# Editing a minibinder against a Ner winged helix-turn-helix protein

The target is a Ner winged helix-turn-helix DNA-binding domain-containing protein from Rhodospirillales.

Target sequence: MDEASSPRQEDETTADWHPADVLAALKKRGLTLAGLSTSNGYHSTAAGKALKRQWPALERLIAEAIGRKPAEIWPSRYRAMPNASQPEYSDDRSA

Starting binder: SPEERERRMIRRAISLGRYLANQMPQDDGKEFVELLKKVKSPEEAIKLIVEYARKNEMDAGIAKMLDERAKEKPHLKEAAERIKKYIREN

This is the structural model for those sequences.
């Protein structure tokens, strides 16, 4: 006599955006992935590849164009470890 | 001394390489930085930089990226010019 049960329900507060939603957001602002790529020194396919693999520089460019933070669009890429989502090779005394 | 100049050029090329690694996919940038630690000459560093820039679709914009970094850090300008020369010749 239980039953209930269901299943359930988890909070889904942190799902990555579907790629179609990223494209729609860019389209509403008159932008394309190819144009964003080439205007920043990349081949036209680069921003599209950032939808499928971790590419922090392009993730930041896409997110800025949409008006969001990268962690809002791809929570799974930024949740595990802040350092893993921030491949900064800035001068921290290694040069 | 000539040996110190060469070591300095290696370090400056590596510094530019680390800057460029931030412009690559995360996994390729990690691989690239680990290989940069092992170069033993300026030529090795430059070849590696260009290889990874081309692999990651950056070759159309790499000259501009190098110029902007050298403007921010002028001591890297000679290394940046050598990389750009290598790209033109290869």
């Amino acid at each position: 006599m239980d039953e209930a049960s269901s299943p359930r329900q988890e909070d889904e507060t942190t799902a990555d955006w579907h790629p179609a939603d990223v494209l729609a957001a860019l389209k509403k602002r008159g932008l394309t992935l190819a144009g964003l790529s080439t205007s920043n020194g990349y081949h036209s396919t680069a921003a599209g590849k950032a939808l499928k693999r971790q590419w922090p520089a392009l993730e930041r460019l896409i997110a800025e164009a949409i008006g969001r933070k990268p962690a809002e669009i791809w929570p799974s890429r930024y949740r595990a470890m802040p350092n893993a989502s921030q491949p900064e090779y800035s001068d921290d005394r290694s040069a | 001394s000539p040996e110190e100049r060469e070591r300095r050029m290696i370090r400056r090329a590596i510094s530019l390489g680390r800057y460029l690694a931030n412009q690559m996919p995360q996994d390729d940038g990690k691989e690239f930085v680990e290989l940069l630690k092992k170069v033993k000459s300026p030529e090795e560093a430059i070849k590696l930089i260009v290889e990874y820039a081309r692999k990651n679709e950056m070759d159309a914009g790499i000259a501009k990226m190098l110029d902007e970094r050298a403007k921010e850090k002028p001591h890297l300008k000679e290394a940046a010019e050598r990389i750009k020369k290598y790209i033109r010749e290869n």

Every structure and every effect on binding described here is a computational prediction, not a measurement.

## The target's H43 and R53, and its tail

The first candidate, E57D, is predicted to bind better than the starting design and becomes the parent, the design that receives the next edits. The shorter acid in this binder loop keeps the salt bridge to target K49, along with the backbone hydrogen bond and packing at target H43. This model loses a hydrogen bond to target T45 and some packing on K49, so the contacts do not explain the gain.

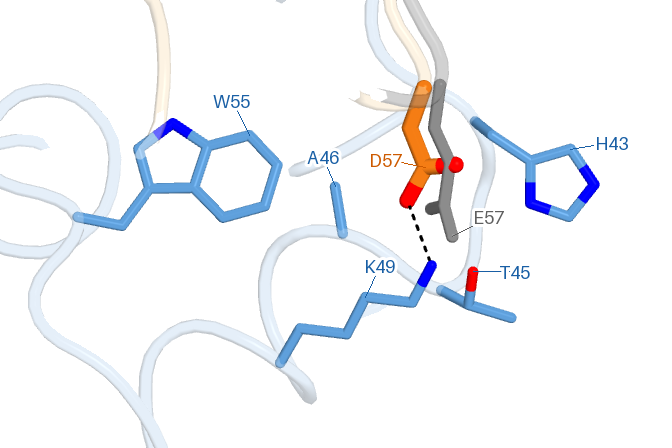
E57D beside target H43, T45, A46, K49 and W55, with the old side chain gray, the new one orange and the target's residues blue. These views use one predicted model apiece and draw its polar contacts as dashes; the text counts only contacts that most of the models share.

The D28W variant is expected to bind far worse than the parent. D28, in the binder's second helix, forms a salt bridge with target R53, and with tryptophan there the complex cannot be placed reliably. The lost charge, the added bulk or both could be responsible.

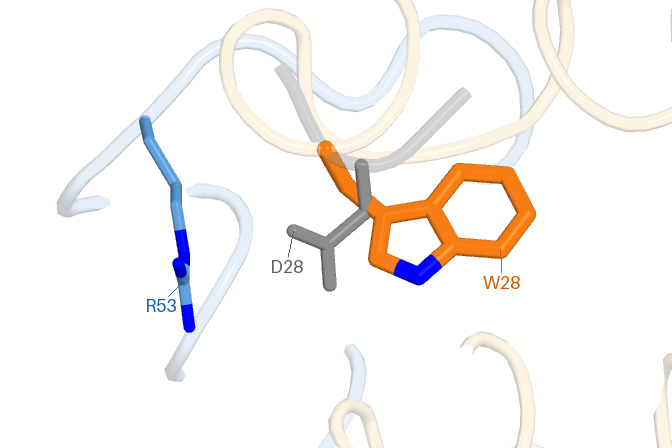
D28W beside target R53.

With R11Q, the modelled interaction is essentially unaffected, and the parent stays. R11, in the binder's first helix, only grazes R93 in the target's C-terminal tail, and glutamine finds no lasting partner. Binder N22 picks up packing on target P87, to no evident benefit.

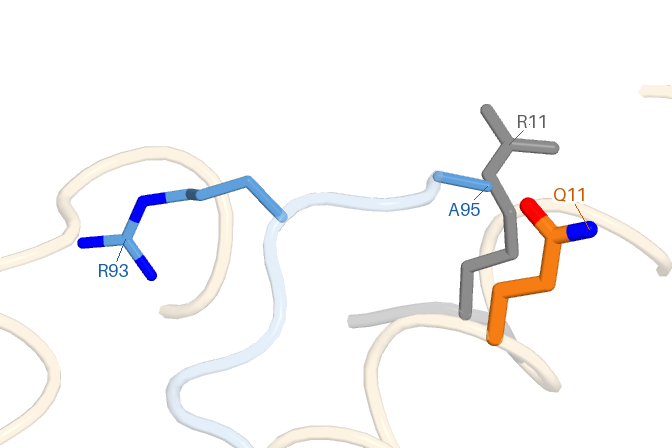
R11Q with target R93 and A95.

Put simply, D27E should stick about as tightly as the parent, by prediction, and is not kept. Binder D27 makes a salt bridge to target R53, which the longer glutamate merely brushes. This bridge seems less critical, perhaps because the charge remains and neighbouring D28 also engages the arginine.

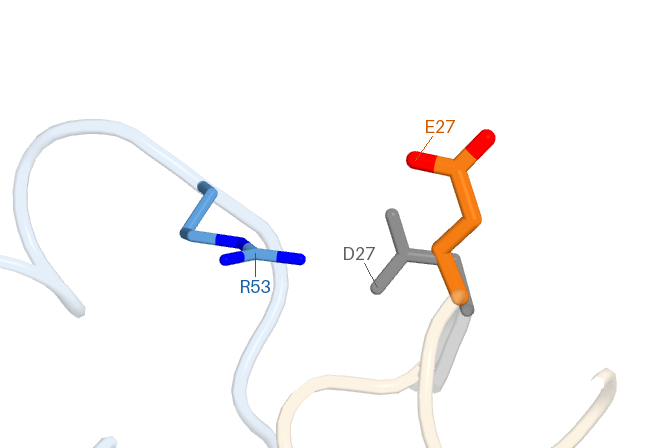
D27E beside target R53.

## Around the target's Y42 and Q54

Against the parent, N22Q/M58N/R82A is computed to be far worse, with no trustworthy binding pose. In the parent, binder N22 packs on target E88 and hydrogen-bonds to the backbone of Y89, loop residue M58 packs on target Y42, and R82 has no steady partner. Putting a polar amide against the tyrosine is a plausible cost, but the edits cannot be separated.

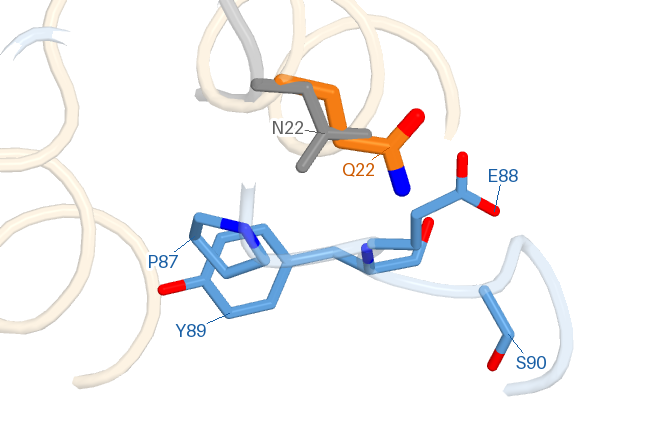
N22Q, laid onto the parent's pose, with target P87, E88, Y89 and S90.

The Q26K/M65R variant is predicted to bind better and becomes the parent. At the start of the binder's second helix, K26 keeps the backbone hydrogen bond to target Q54 and the packing on Q54 and P56, but leaves P87. In the fourth helix, R65 packs on target G41 and Y42 as methionine did, and adds hydrogen bonds to the backbone of N40 and G41.

Arginine suits the exposed carbonyls at the end of a helix, which may help here. However, binder N22 and K30 also gain hydrogen bonds to the backbone of the target's tail, and neither edit is tested alone.

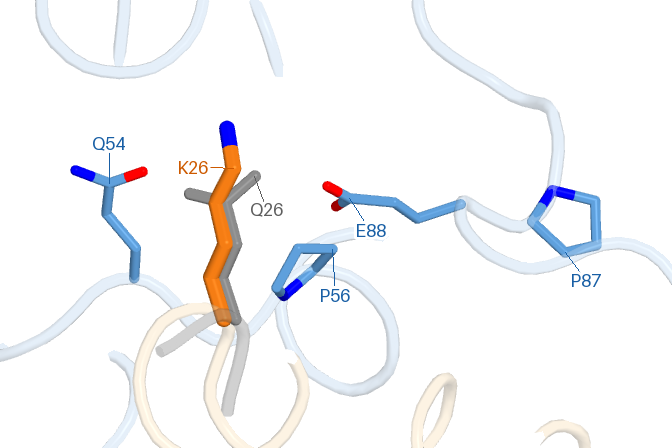
Q26K with target Q54, P56, P87 and E88.

Under G29F/N56I, binding is expected to be strongly disfavoured, and no dependable pose emerges. Binder G29 lies just within reach of target Y89, while N56, in the third helix, skims target Y42, R53 and W55. Such light contacts explain little, though larger hydrophobic side chains might crowd these spots.

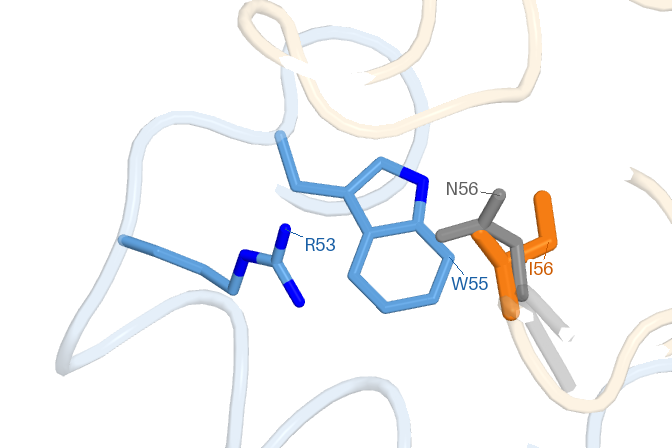
N56I beside target R53 and W55.

In short, D27G/D57S/R65P makes the binder stick far less tightly in the prediction, leaving its placement uncertain. The edits remove the acids that pair with target R53 and K49, and the arginine that bonds to the N40 and G41 backbone. Glycine and proline also tend to destabilize helices, so the binder's fold may suffer too.

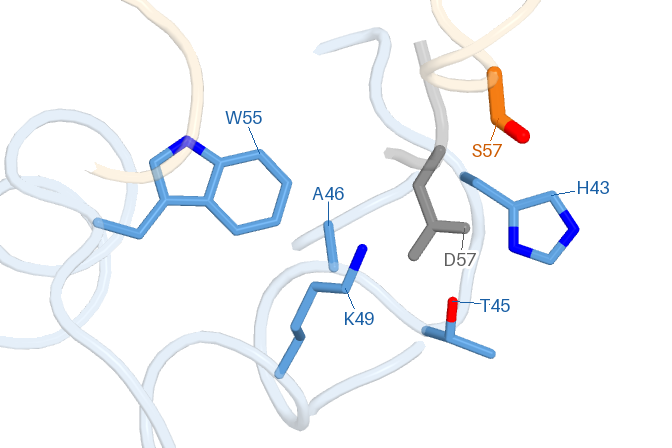
D57S with target H43, T45, A46, K49 and W55.

Compared with the parent, A60I is computed to be equivalent and is set aside. Alanine in the binder's fourth helix has no regular contact with the target, whereas isoleucine reaches target G41 and Y42. There is room for a larger side chain, but the extra packing brings no clear return.

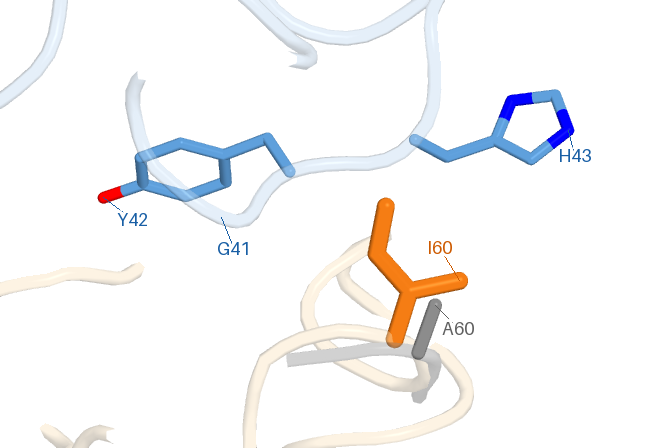
A60I with target G41, Y42 and H43.

## The tail and the surface between Y42 and W55

The R11T/R12E/M24I variant is predicted to bind worse than the parent. Both binder arginines lose fleeting contacts with the target's last residues, while I24 skims target W55 and P56 just as methionine did. Binder S15 also loses its hydrogen bond to target D91. A less positive first helix may suit the acidic tail less well, although M24I could contribute.

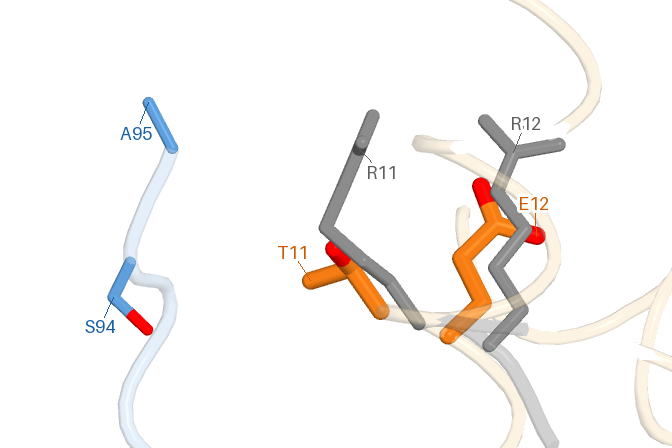
R11T and R12E with target S94 and A95.

With N22Q/M58I, the modelled interaction is much weaker. Binder N22 packs on target P87 and Y89 and bonds to the backbone of E88 and Y89, whereas glutamine makes only glancing contacts. I58 still packs on target Y42.

Binder R18 and K30 lose their hydrogen bonds to the tail, and a new salt bridge from binder K73 to target D92 does not appear to compensate. Both candidates carrying N22Q also replace M58, so either position could be responsible.

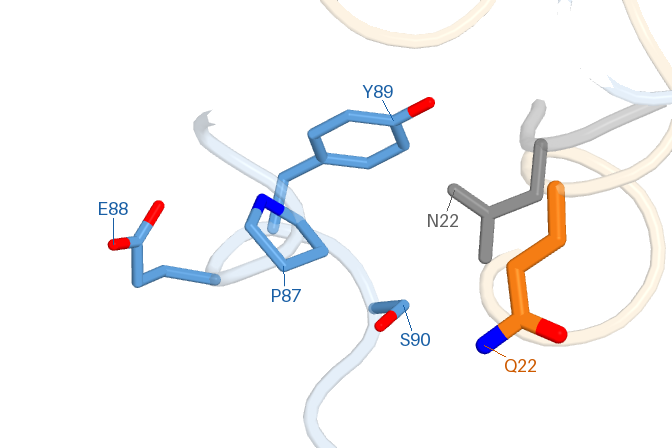
N22Q with target P87, E88, Y89 and S90.

Put plainly, Q23F/G29E/D57M is predicted to make the binder stick more tightly, and it becomes the parent. The pose shifts. F23, in the binder's first helix, keeps the backbone hydrogen bond to target W55 and trades the one to Y42 for packing on that residue. M57 also packs on Y42 and retains a backbone bond to H43, giving up the salt bridge to K49. E29 has no settled partner.

Binder R54 and N56 gain backbone hydrogen bonds to target H43, and N56 packs on W55, while binder S15 and R18 let go of the tail. Nonpolar packing around Y42 and the added backbone bonds plausibly outweigh the losses, but no single edit can take the credit.

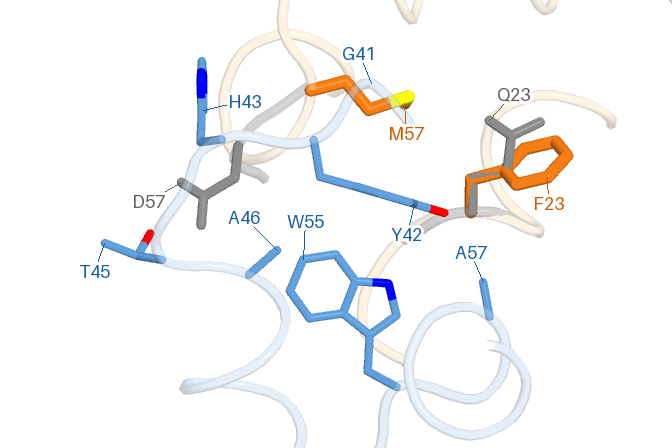
D57M and Q23F with target G41, Y42, H43, T45, A46, W55 and A57.

## The target's N40 to H43 and R53 to P56

Relative to the parent, F23Y/P25H/D28P is computed to be far worse. Y23 keeps its backbone bond to target W55 but no longer packs on Y42, and H25 rests on target R53 and W55 as proline did. P28 cannot form the salt bridge to R53. Binder K26 also loses its backbone bond to target Q54, and M58 its packing on Y42, suggesting that the disturbance spreads across the interface.

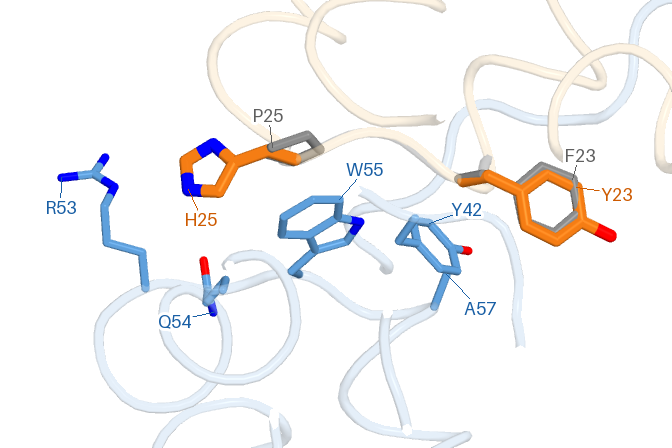
F23Y and P25H, with the parent laid onto the new pose, beside target Y42, R53, Q54, W55 and A57.

The R65K variant is expected to bind about equally, so arginine stays. In this parent, binder R65 hydrogen-bonds to target Y42 and the N40 backbone and packs on Y42, whereas lysine holds no steady contact. Those interactions appear dispensable in this pose, which cautions against crediting arginine for the earlier gain.

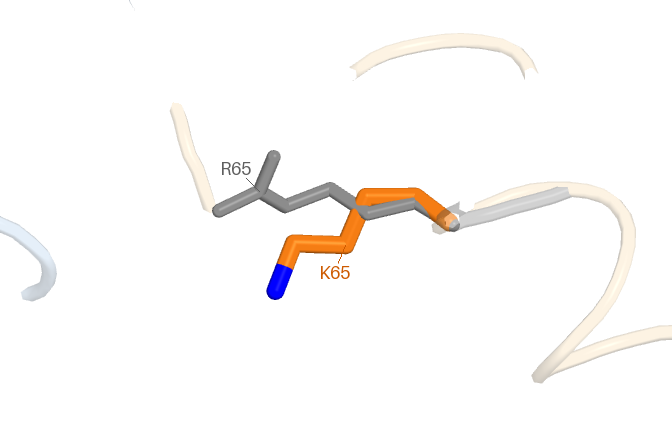
R65K, with the parent laid onto the new pose and no target residue close enough to draw.

Under M24S/R54Y, binding is predicted to be heavily disfavoured, and the binder finds no convincing pose. Binder M24 hardly reaches target W55, and R54 contacts target H43 through a backbone hydrogen bond that tyrosine could in principle keep. The contacts leave the drop unexplained, though either side chain may support the binder's local shape.

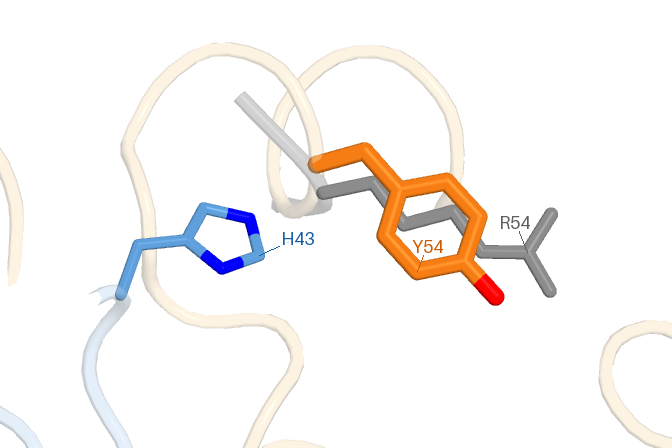
R54Y, laid onto the parent's pose, beside target H43.

Simply put, P25E/K26A/M58W sticks far less tightly in the model. Binder E25 still packs on target R53 and W55, and A26 keeps its hold on Q54 but loses P56. Where M58 lies across target T38, G41, Y42 and H43, tryptophan retains only the T38 packing and the backbone bond to G41. The salt bridge from binder D28 to target R53 also disappears. A rigid indole may fit this surface less well than flexible methionine, though the other edits could matter as much.

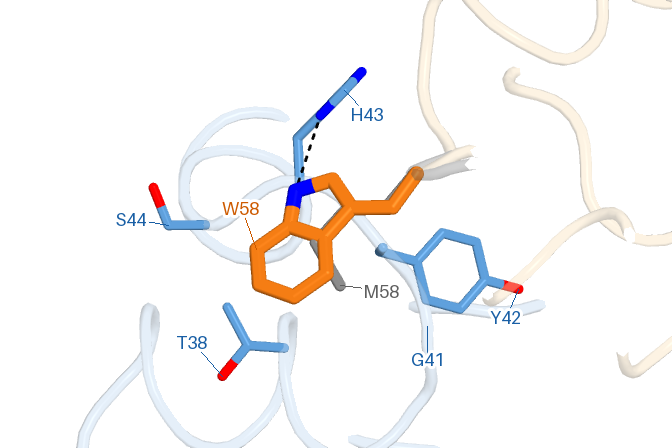
M58W, with the parent laid onto the new pose, beside target T38, G41, Y42, H43 and S44.

## What the target wants from a binder

The best design carries Q23F/Q26K/G29E/E57M/M65R, with methionine superseding the earlier D57. It is predicted to bind far better than the start, through a confidently modelled interface.

Final binder: SPEERERRMIRRAISLGRYLANFMPKDDEKEFVELLKKVKSPEEAIKLIVEYARKNMMDAGIAKRLDERAKEKPHLKEAAERIKKYIREN

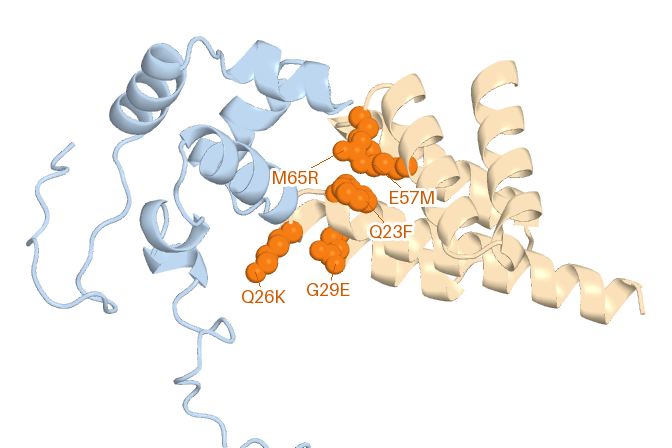
The whole final complex, target pale blue and binder pale orange, with side chains that differ from the start as orange spheres.

The predictions favour nonpolar packing around target Y42, supplied by phenylalanine at binder position 23 and methionines at 57 and 58. Backbone hydrogen bonds frame this patch: binder 54, 56 and 57 to target H43, 58 to G41, 23 to W55 and 26 to Q54. Binder P25 rests on target R53 and W55, N56 reaches K49 and W55, and the long side chain at 26 covers Q54 and P56.

Target R53 favours acidic partners, especially aspartate at binder position 28. Glutamate is tolerated at 27, isoleucine at 60 and lysine at 65, and the best design has no steady contact with the target's tail.

The predictions argue against tryptophan at 28 and, less directly because those edits come in groups, against replacing P25 or M58, putting proline in the binder's helices, or placing bulky hydrophobic residues at 29, 54 and 56.